Designing a minibinder against a Streptomyces toxin

The target is the toxin component of a Streptomyces toxin-antitoxin system.

Target sequence: MKRHRDELFDGVMRPLAPAPRELLYAVCAFVSASSGREVRLMLEPFPPGTVSGLWIDLGDHEVIAVEQNTLPVHQMVILGHELWHRREAEDRSGGAAQVAARTDYDLAEERRAERFGRLLGAKFRPFLLGTRSSTPPGERDGRIWESLGGR

Starting binder sequence: SIKDVLDEFIDFSKGNFSPKGIKIVEKMKKIVEKMLKDKKITAKERDKKEEELKKQIKKVIDKESEEAKKELRKMLHLYQLLNNILNKLDQ

This is the structural model for those sequences.
Amino acid sequence: MKRHRDELFDGVMRPLAPAPRELLYAVCAFVSASSGREVRLMLEPFPPGTVSGLWIDLGDHEVIAVEQNTLPVHQMVILGHELWHRREAEDRSGGAAQVAARTDYDLAEERRAERFGRLLGAKFRPFLLGTRSSTPPGERDGRIWESLGGR
Amino acid sequence: SIKDVLDEFIDFSKGNFSPKGIKIVEKMKKIVEKMLKDKKITAKERDKKEEELKKQIKKVIDKESEEAKKELRKMLHLYQLLNNILNKLDQ
């Protein structure tokens, strides 16, 4: 897990670090290049109390939607959470085209995805702070598993 | 993934919704699955399905608990989010 975080961070930041506001897009660009499949980032307003991120497999490409109304560090956490689910689904498929066949009750996968999201957010945090105010997140800005479990 | 989110709604509905409310959640899952597989479905057709879901929710909402009402509204808003995402990708 930490090795995957470091590979992703180094791949995005080398040889030249992107501008702070480009970092989320640069992460998805790196994932697209390394996997050979387009992964498109979309920032969207999410409904309160549901989820803050979605990974969507459209067959010819993929979308990761992330909550637009939260802090950049939290957006990176959400992105990392979805990327981990994507990675585990790809490992189940043996690197074939994505099929989203994960069970709802795989709490261990959710815990791993949460941990990876926090690791990624923490690693990028020093490079994101120059792009945000000190304003705390909105009241519905929480962890992705809290939104799924909070129904 | 969106499949996981929809399955969580279904599981919650089985313990907390009326039989008609459960059918609405199951219908939404089928509509979303078709929308993701069939690229020929238009924005107009997705809007029509949204209006159908609203009407069905309206028919059962007064018989549902306050918690079930809240979850049905969240489900509808999630559909609207997905429809907005797909509309942007069609451009």
């Amino acid at each position: 897990m930490k090795r995957h975080r470091d590979e992703l961070f180094d791949g995005v930041m080398r040889p030249l670090a992107p501008a702070p506001r480009e970092l989320l897009y640069a992460v998805c660009a790196f994932v697209s290049a390394s996997s050979g499949r387009e992964v498109r980032l979309m920032l969207e307003p999410f409904p309160p109390g549901t989820v803050s991120g979605l990974w969507i497999d459209l067959g010819d490409h993929e979308v990761i939607a992330v909550e637009q109304n939260t802090l950049p560090v939290h957006q990176m956490v959400i992105l990392g959470h979805e990327l981990w689910h994507r990675r585990e689904a790809e490992d189940r498929s043996g690197g074939a085209a994505q099929v989203a066949a994960r069970t709802d009750y795989d709490l261990a996968e959710e815990r791993r995805a949460e941990r990876f999201g926090r690791l990624l957010g923490a690693k990028f945090r020093p490079f994101l702070l120059g792009t945000r105010s000190s304003t705390p997140p909105g009241e519905r800005d929480g962890r992705i598993w809290e939104s799924l479990g909070g129904r | 993934s969106i499949k996981d989110v929809l399955d969580e709604f279904i599981d919650f509905s089985k313990g907390n919704f009326s039989p008609k409310g459960i059918k609405i959640v199951e219908k939404m899952k089928k509509i979303v699955e078709k929308m993701l597989k069939d690229k020929k479905i238009t924005a107009k057709e997705r809007d029509k399905k949204e209006e159908e879901l609203k009407k069905q929710i309206k028919k059962v909402i007064d018989k549902e608990s306050e918690e079930a009402k809240k979850e049905l509204r969240k489900m509808l808003h999630l559909y609207q989010l997905l429809n907005n995402i797909l509309n942007k990708l069609d451009q």

All structures and outcomes here are computer predictions of binding, not measurements.

1. What does Ile85→Phe do in the binder's fourth helix? Predicted affinity falls sharply. Ile85 rests against the target's Met42, Glu44 and Ile56, whereas the variant cannot be placed reliably on the target. A rigid ring may be too bulky for this patch of strands.

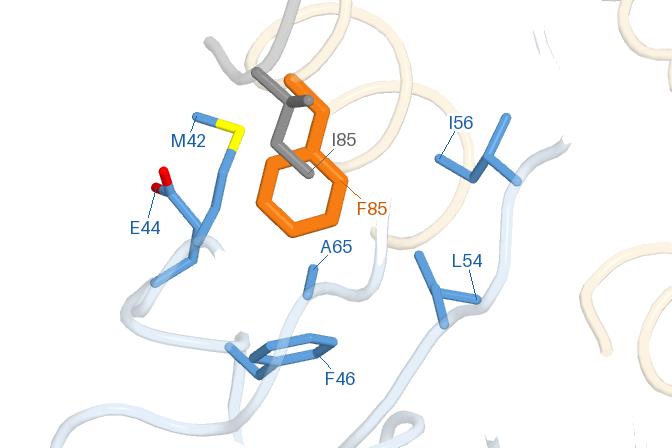
Ile85→Phe near target Met42, Glu44 and Ile56, with the old side chain gray, the new one orange and target residues blue. Dashes in these pictures mark polar contacts in a single prediction; the text follows the consensus of the predictions, so the two can differ.

2. How do Asp4→Tyr and Phe9→Glu fare in the first helix? Predicted affinity is about unchanged, so neither is kept. Both original residues lack lasting target contacts, as does Glu9, but Tyr4 reaches the target's Ala100. The binder shifts, and its Lys74 loses its packing and backbone hydrogen bond with target Gly49. Gain and loss may cancel.

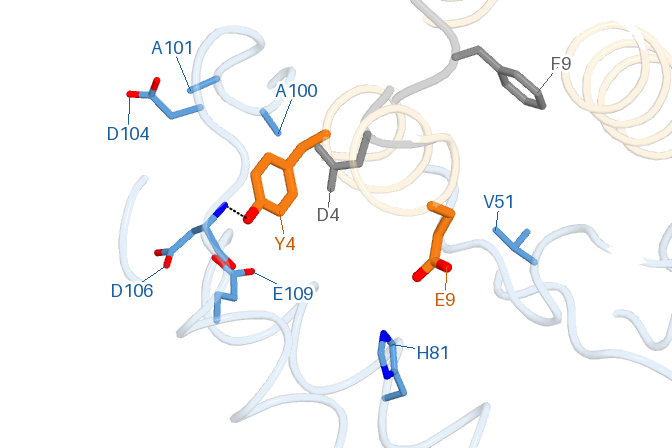
Asp4→Tyr and Phe9→Glu, with target Val51, Ala100 and Asp106.

3. What follows from Ser1→Pro with Asp4→Asn? The pair is predicted to be tolerated, without a gain, and the working design stands. Pro1 keeps the serine's contact with target Trp55 and adds His85, while Asn4, like the aspartate, finds no regular partner.

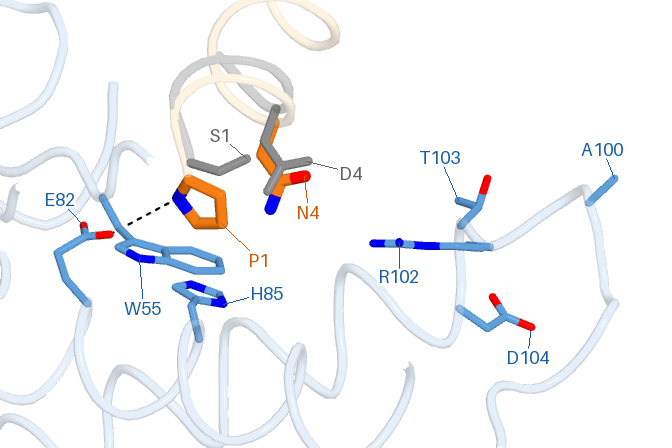
Ser1→Pro and Asp4→Asn, with target Trp55, His85 and Arg102.

4. What happens with Val5→Trp and Asp11→Ser? Predicted affinity decreases. Val5 lies against target Val51, and Trp5 extends to Thr50 as well, while position 11 loses a faint contact with target Tyr105. The binder's Lys74 also loses its hydrogen bond to Gly49. The large indole may disturb this target loop, though the mutations are not tested separately.

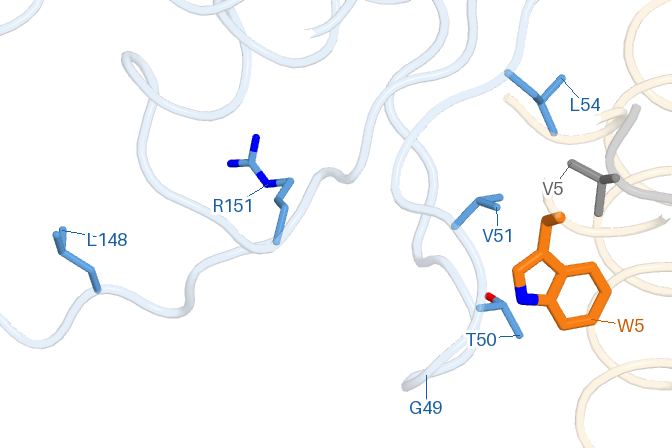
Val5→Trp beside target Gly49, Thr50 and Val51.

5. How does the binder respond to Ser1→Tyr and Glu8→Gln? Together they are predicted to weaken binding. Tyr1 touches target Trp55 as the serine does, and position 8 stays out of steady contact. The binder's Asn84 even gains a hydrogen bond to target Glu44, so the contacts do not explain the decline.

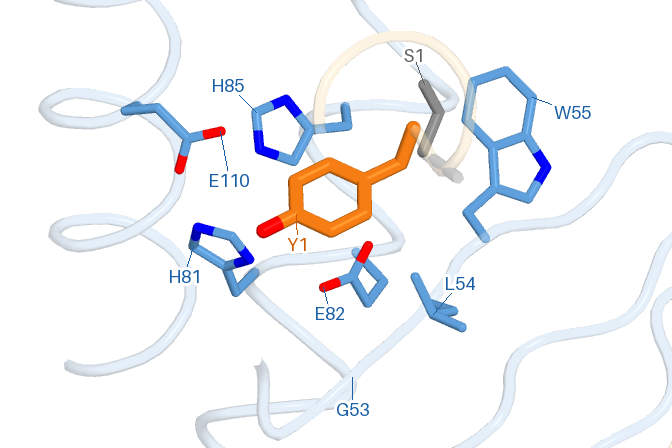
Ser1→Tyr near target Trp55 and His85.

6. What does Ile85→Tyr do? It is predicted to be damaging, though less so than phenylalanine. Tyr85 keeps target Met42, trades Glu44 and Ile56 for Leu58 and Val63, and hydrogen-bonds to Arg40 and His61. The binder shifts: its Leu81 gains Met42 and its Leu82 gains Ile56, but Lys88 and Leu89 leave Met42, and Leu89 also leaves Arg40. The hydroxyl may partly compensate for a ring that displaces the helix.

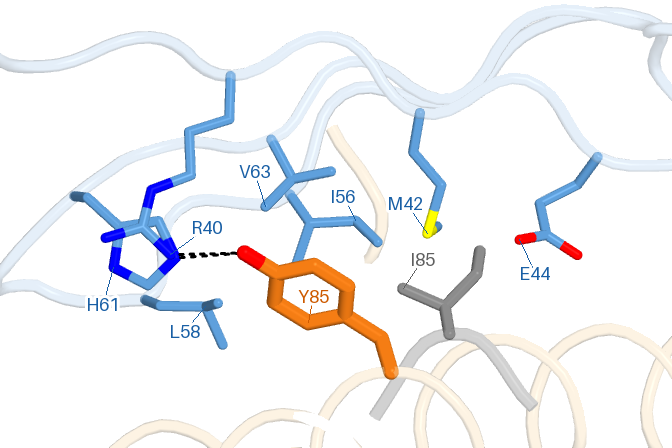
Ile85→Tyr among target Arg40, Met42, Leu58, His61 and Val63.

7. What comes of Glu71→Met in the fourth helix? Predicted affinity holds level, and the mutation is not kept. Neither side chain touches the target consistently, so the new hydrophobic group presumably has nothing to pack against.

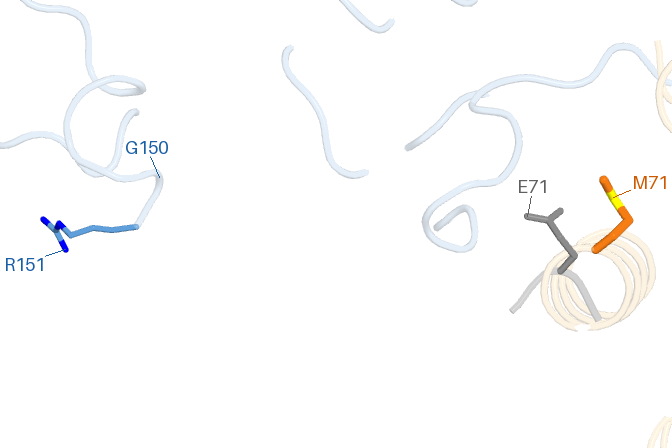
Glu71→Met with target Gly150 and Arg151.

8. What is the effect of Lys39→Phe with Lys88→Gln? Predicted affinity drops steeply. Lys39, in a binder loop, forms a salt bridge with target Asp60, and Lys88 forms one with Glu44 while packing against it and Met42. The variant has no dependable bound position. Removing both positive charges is a plausible cause, but their shares are unknown.

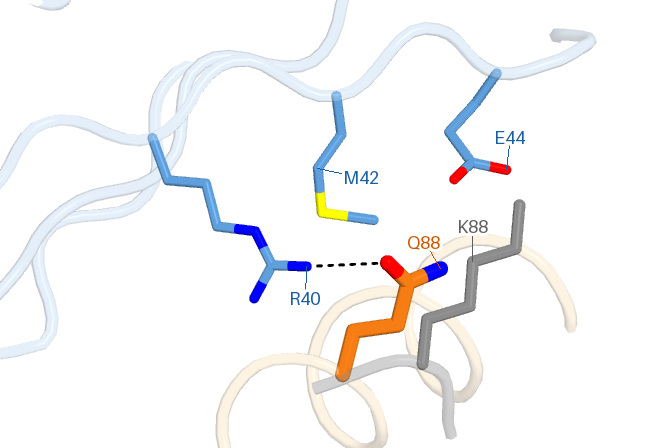
Lys88→Gln near target Arg40, Met42 and Glu44.

9. How does His77→Gly play out in the fourth helix? Predicted affinity rises, and Gly77 enters the working design. The histidine lies against target Pro47, which the glycine only grazes. Less contact does not itself explain a gain, but removing the ring may let the helix settle more easily beside this loop.

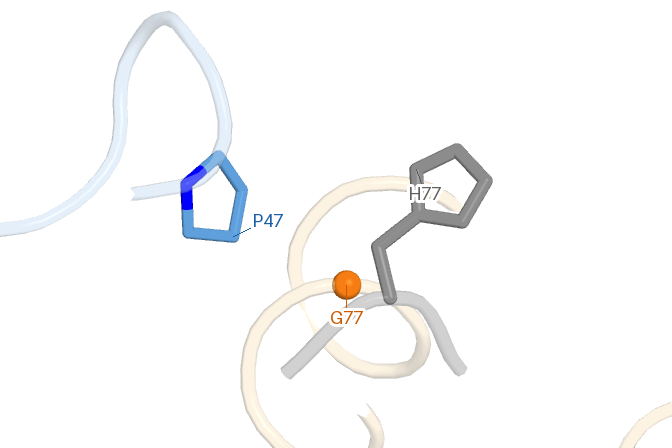
His77→Gly next to target Pro47.

10. What do Asp4→Lys and Leu76→Phe bring? They are predicted to strengthen binding, and both are carried forward. In the working design Asp4 now forms a salt bridge with target Arg102. Lys4 pairs with Asp106 instead, and the binder shifts. Position 76 has no lasting target contact before or after, so the charge reversal is the likelier cause, although it is not tested alone.

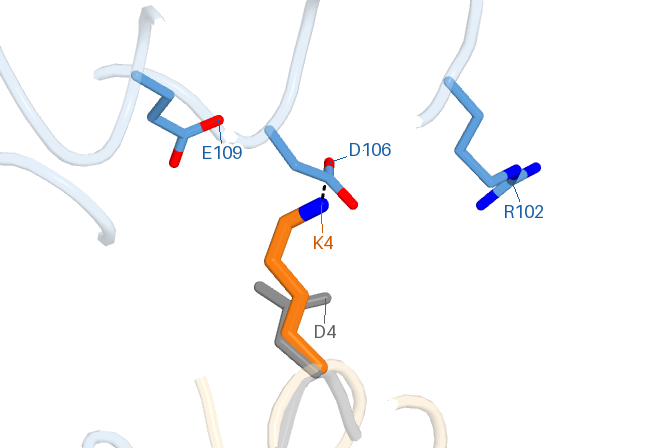
Asp4→Lys with target Arg102, Asp106 and Glu109.

11. Where do Glu8→Lys and Leu78→Ile lead? Predicted affinity increases, and both join the working design. Ile78 packs against target Pro47 and Thr50 just as the leucine does, and position 8 still has no steady partner. Elsewhere, the binder's Val5 gains contact with target Leu54, and Lys4 adds a salt bridge to Glu109 despite nearing the like-charged Arg92. The benefit may be indirect, through a better-seated first helix, and cannot be assigned to either mutation.

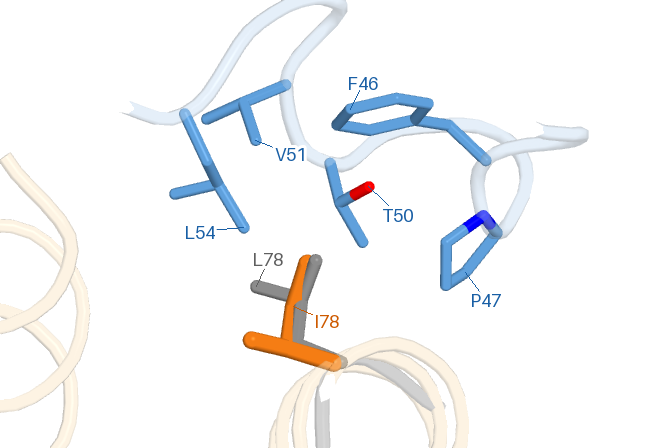
Leu78→Ile beside target Phe46, Pro47 and Thr50.

12. What does Lys39→Arg change? Predicted affinity stays much the same, and lysine is retained. Lys39 here hydrogen-bonds to the backbone of target Leu58 and pairs with Asp60, whereas Arg39 merely brushes Leu58. The binder's Leu82 also loses contact with target Ile56. That these losses cost so little suggests the Asp60 salt bridge is dispensable, at least while the position stays positive.

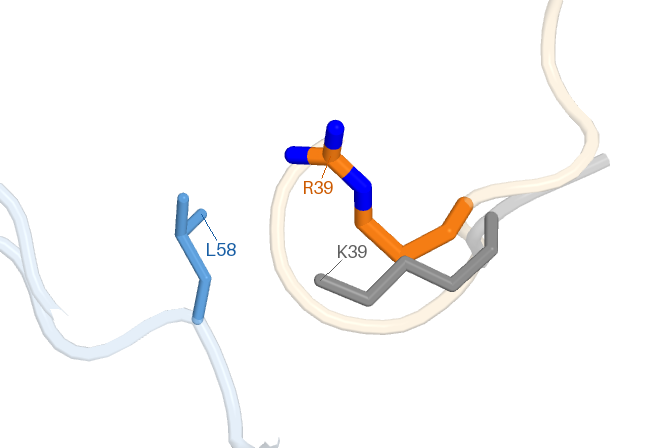
Lys39→Arg near target Leu58, with the old binder overlaid on the new pose.

13. How does Leu89→Arg fare near the end of the fourth helix? It is predicted to weaken binding. Leu89 nestles against target Arg40, Met42 and Val63, but Arg89 packs only against His61. The binder's Ile85 and Lys88 also stop packing against Glu44. A charged side chain probably suits this largely nonpolar spot poorly, especially beside Arg40.

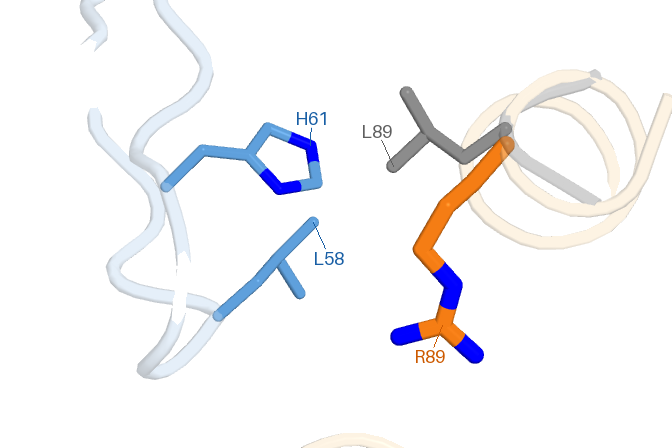
Leu89→Arg near target Leu58 and His61, with the old binder overlaid on the new pose.

14. What results from Leu81→Ser with Leu89→Gln? Predicted affinity falls. Ser81 keeps the leucine's contact with target Phe46 but not Glu44. Gln89 keeps Val63 and hydrogen-bonds to Arg40 and His61, but no longer packs against Arg40 or Met42. The binder's Ile78 gains target Val51, while Val5 loses Leu54 and Lys74 loses Gly49. The new hydrogen bonds apparently cannot make up for the lost packing.

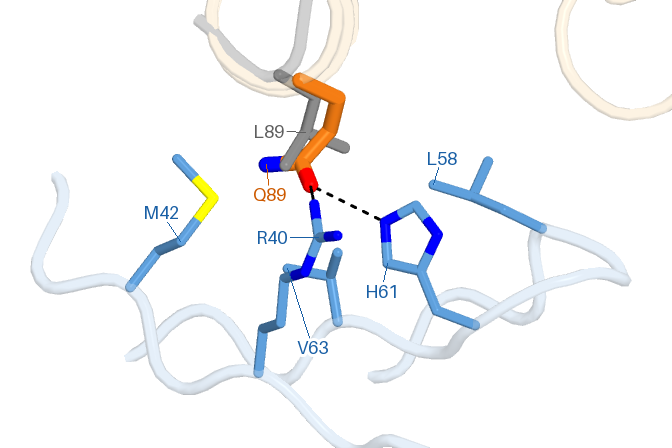
Leu89→Gln among target Arg40, Met42, His61 and Val63, with the old binder overlaid on the new pose.

15. What happens with Ile85→Arg and Leu89→Val? The pair is predicted to be severely damaging. Ile85 and Leu89 together cover target Arg40, Met42, Glu44, Ile56 and Val63, and the variant finds no convincing placement. A long, charged residue at 85 and a shorter one at 89 probably disrupt this packing, though either could be the main cause.

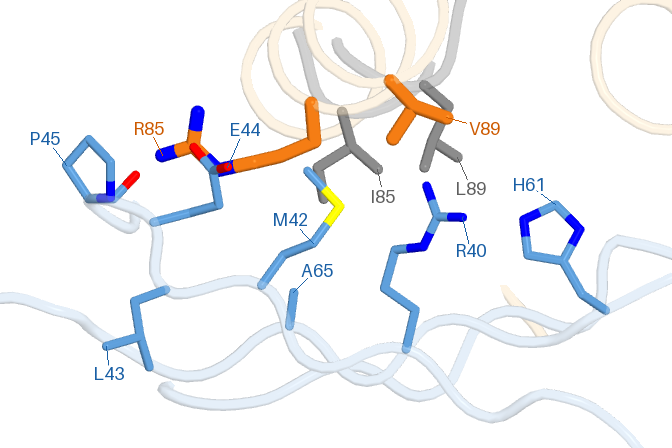
Ile85→Arg and Leu89→Val near target Arg40, Met42 and Glu44, with the variant overlaid on the earlier design's pose.

The best design is the one from step 11, carrying Asp4→Lys, Glu8→Lys, Leu76→Phe, His77→Gly and Leu78→Ile. Its predicted affinity is far above that of the starting binder, and its interface is modelled with confidence.

Final binder sequence: SIKKVLDKFIDFSKGNFSPKGIKIVEKMKKIVEKMLKDKKITAKERDKKEEELKKQIKKVIDKESEEAKKELRKMFGIYQLLNNILNKLDQ

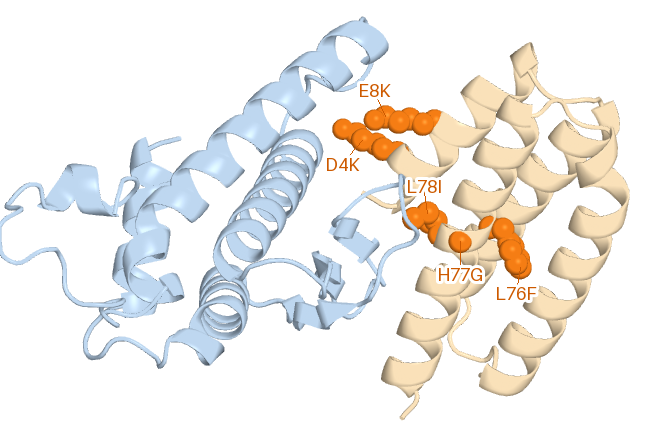
The final complex, with the target pale blue, the binder pale orange and side chains that differ from the start as orange spheres.

What does this target want from a binder? The predictions favor a fourth helix that lays aliphatic side chains across the target's strands: Ile85 on Met42, Glu44 and Ile56, and Leu89 on Arg40, Met42 and Val63. Leu81 and Leu82 extend that surface. Along the target's loop from Pro47 to Thr50, they favor Gly77 over histidine, with Ile78 packing alongside and Lys74 hydrogen-bonding to the backbone of Gly49.

At the binder's N-terminus, the best model has Ser1 on target Trp55, Ile2 and Val5 on Leu54, and a backbone hydrogen bond from Ile2 to Trp55. Lysines face the target's acidic residues: Lys4 meets Asp106 and Glu109, Lys88 meets Glu44, and Lys39, where arginine is also tolerated, meets Asp60.

The predictions argue against aromatic rings at binder position 85 and arginine at 89. From paired mutations, they also caution against arginine at 85, polar replacements for Leu81 and Leu89, large aromatics at 1 and 5, and removing the charges at 39 and 88 together. Throughout, they favor preserving the fit of the hydrophobic core contacts over trading it for new hydrogen bonds.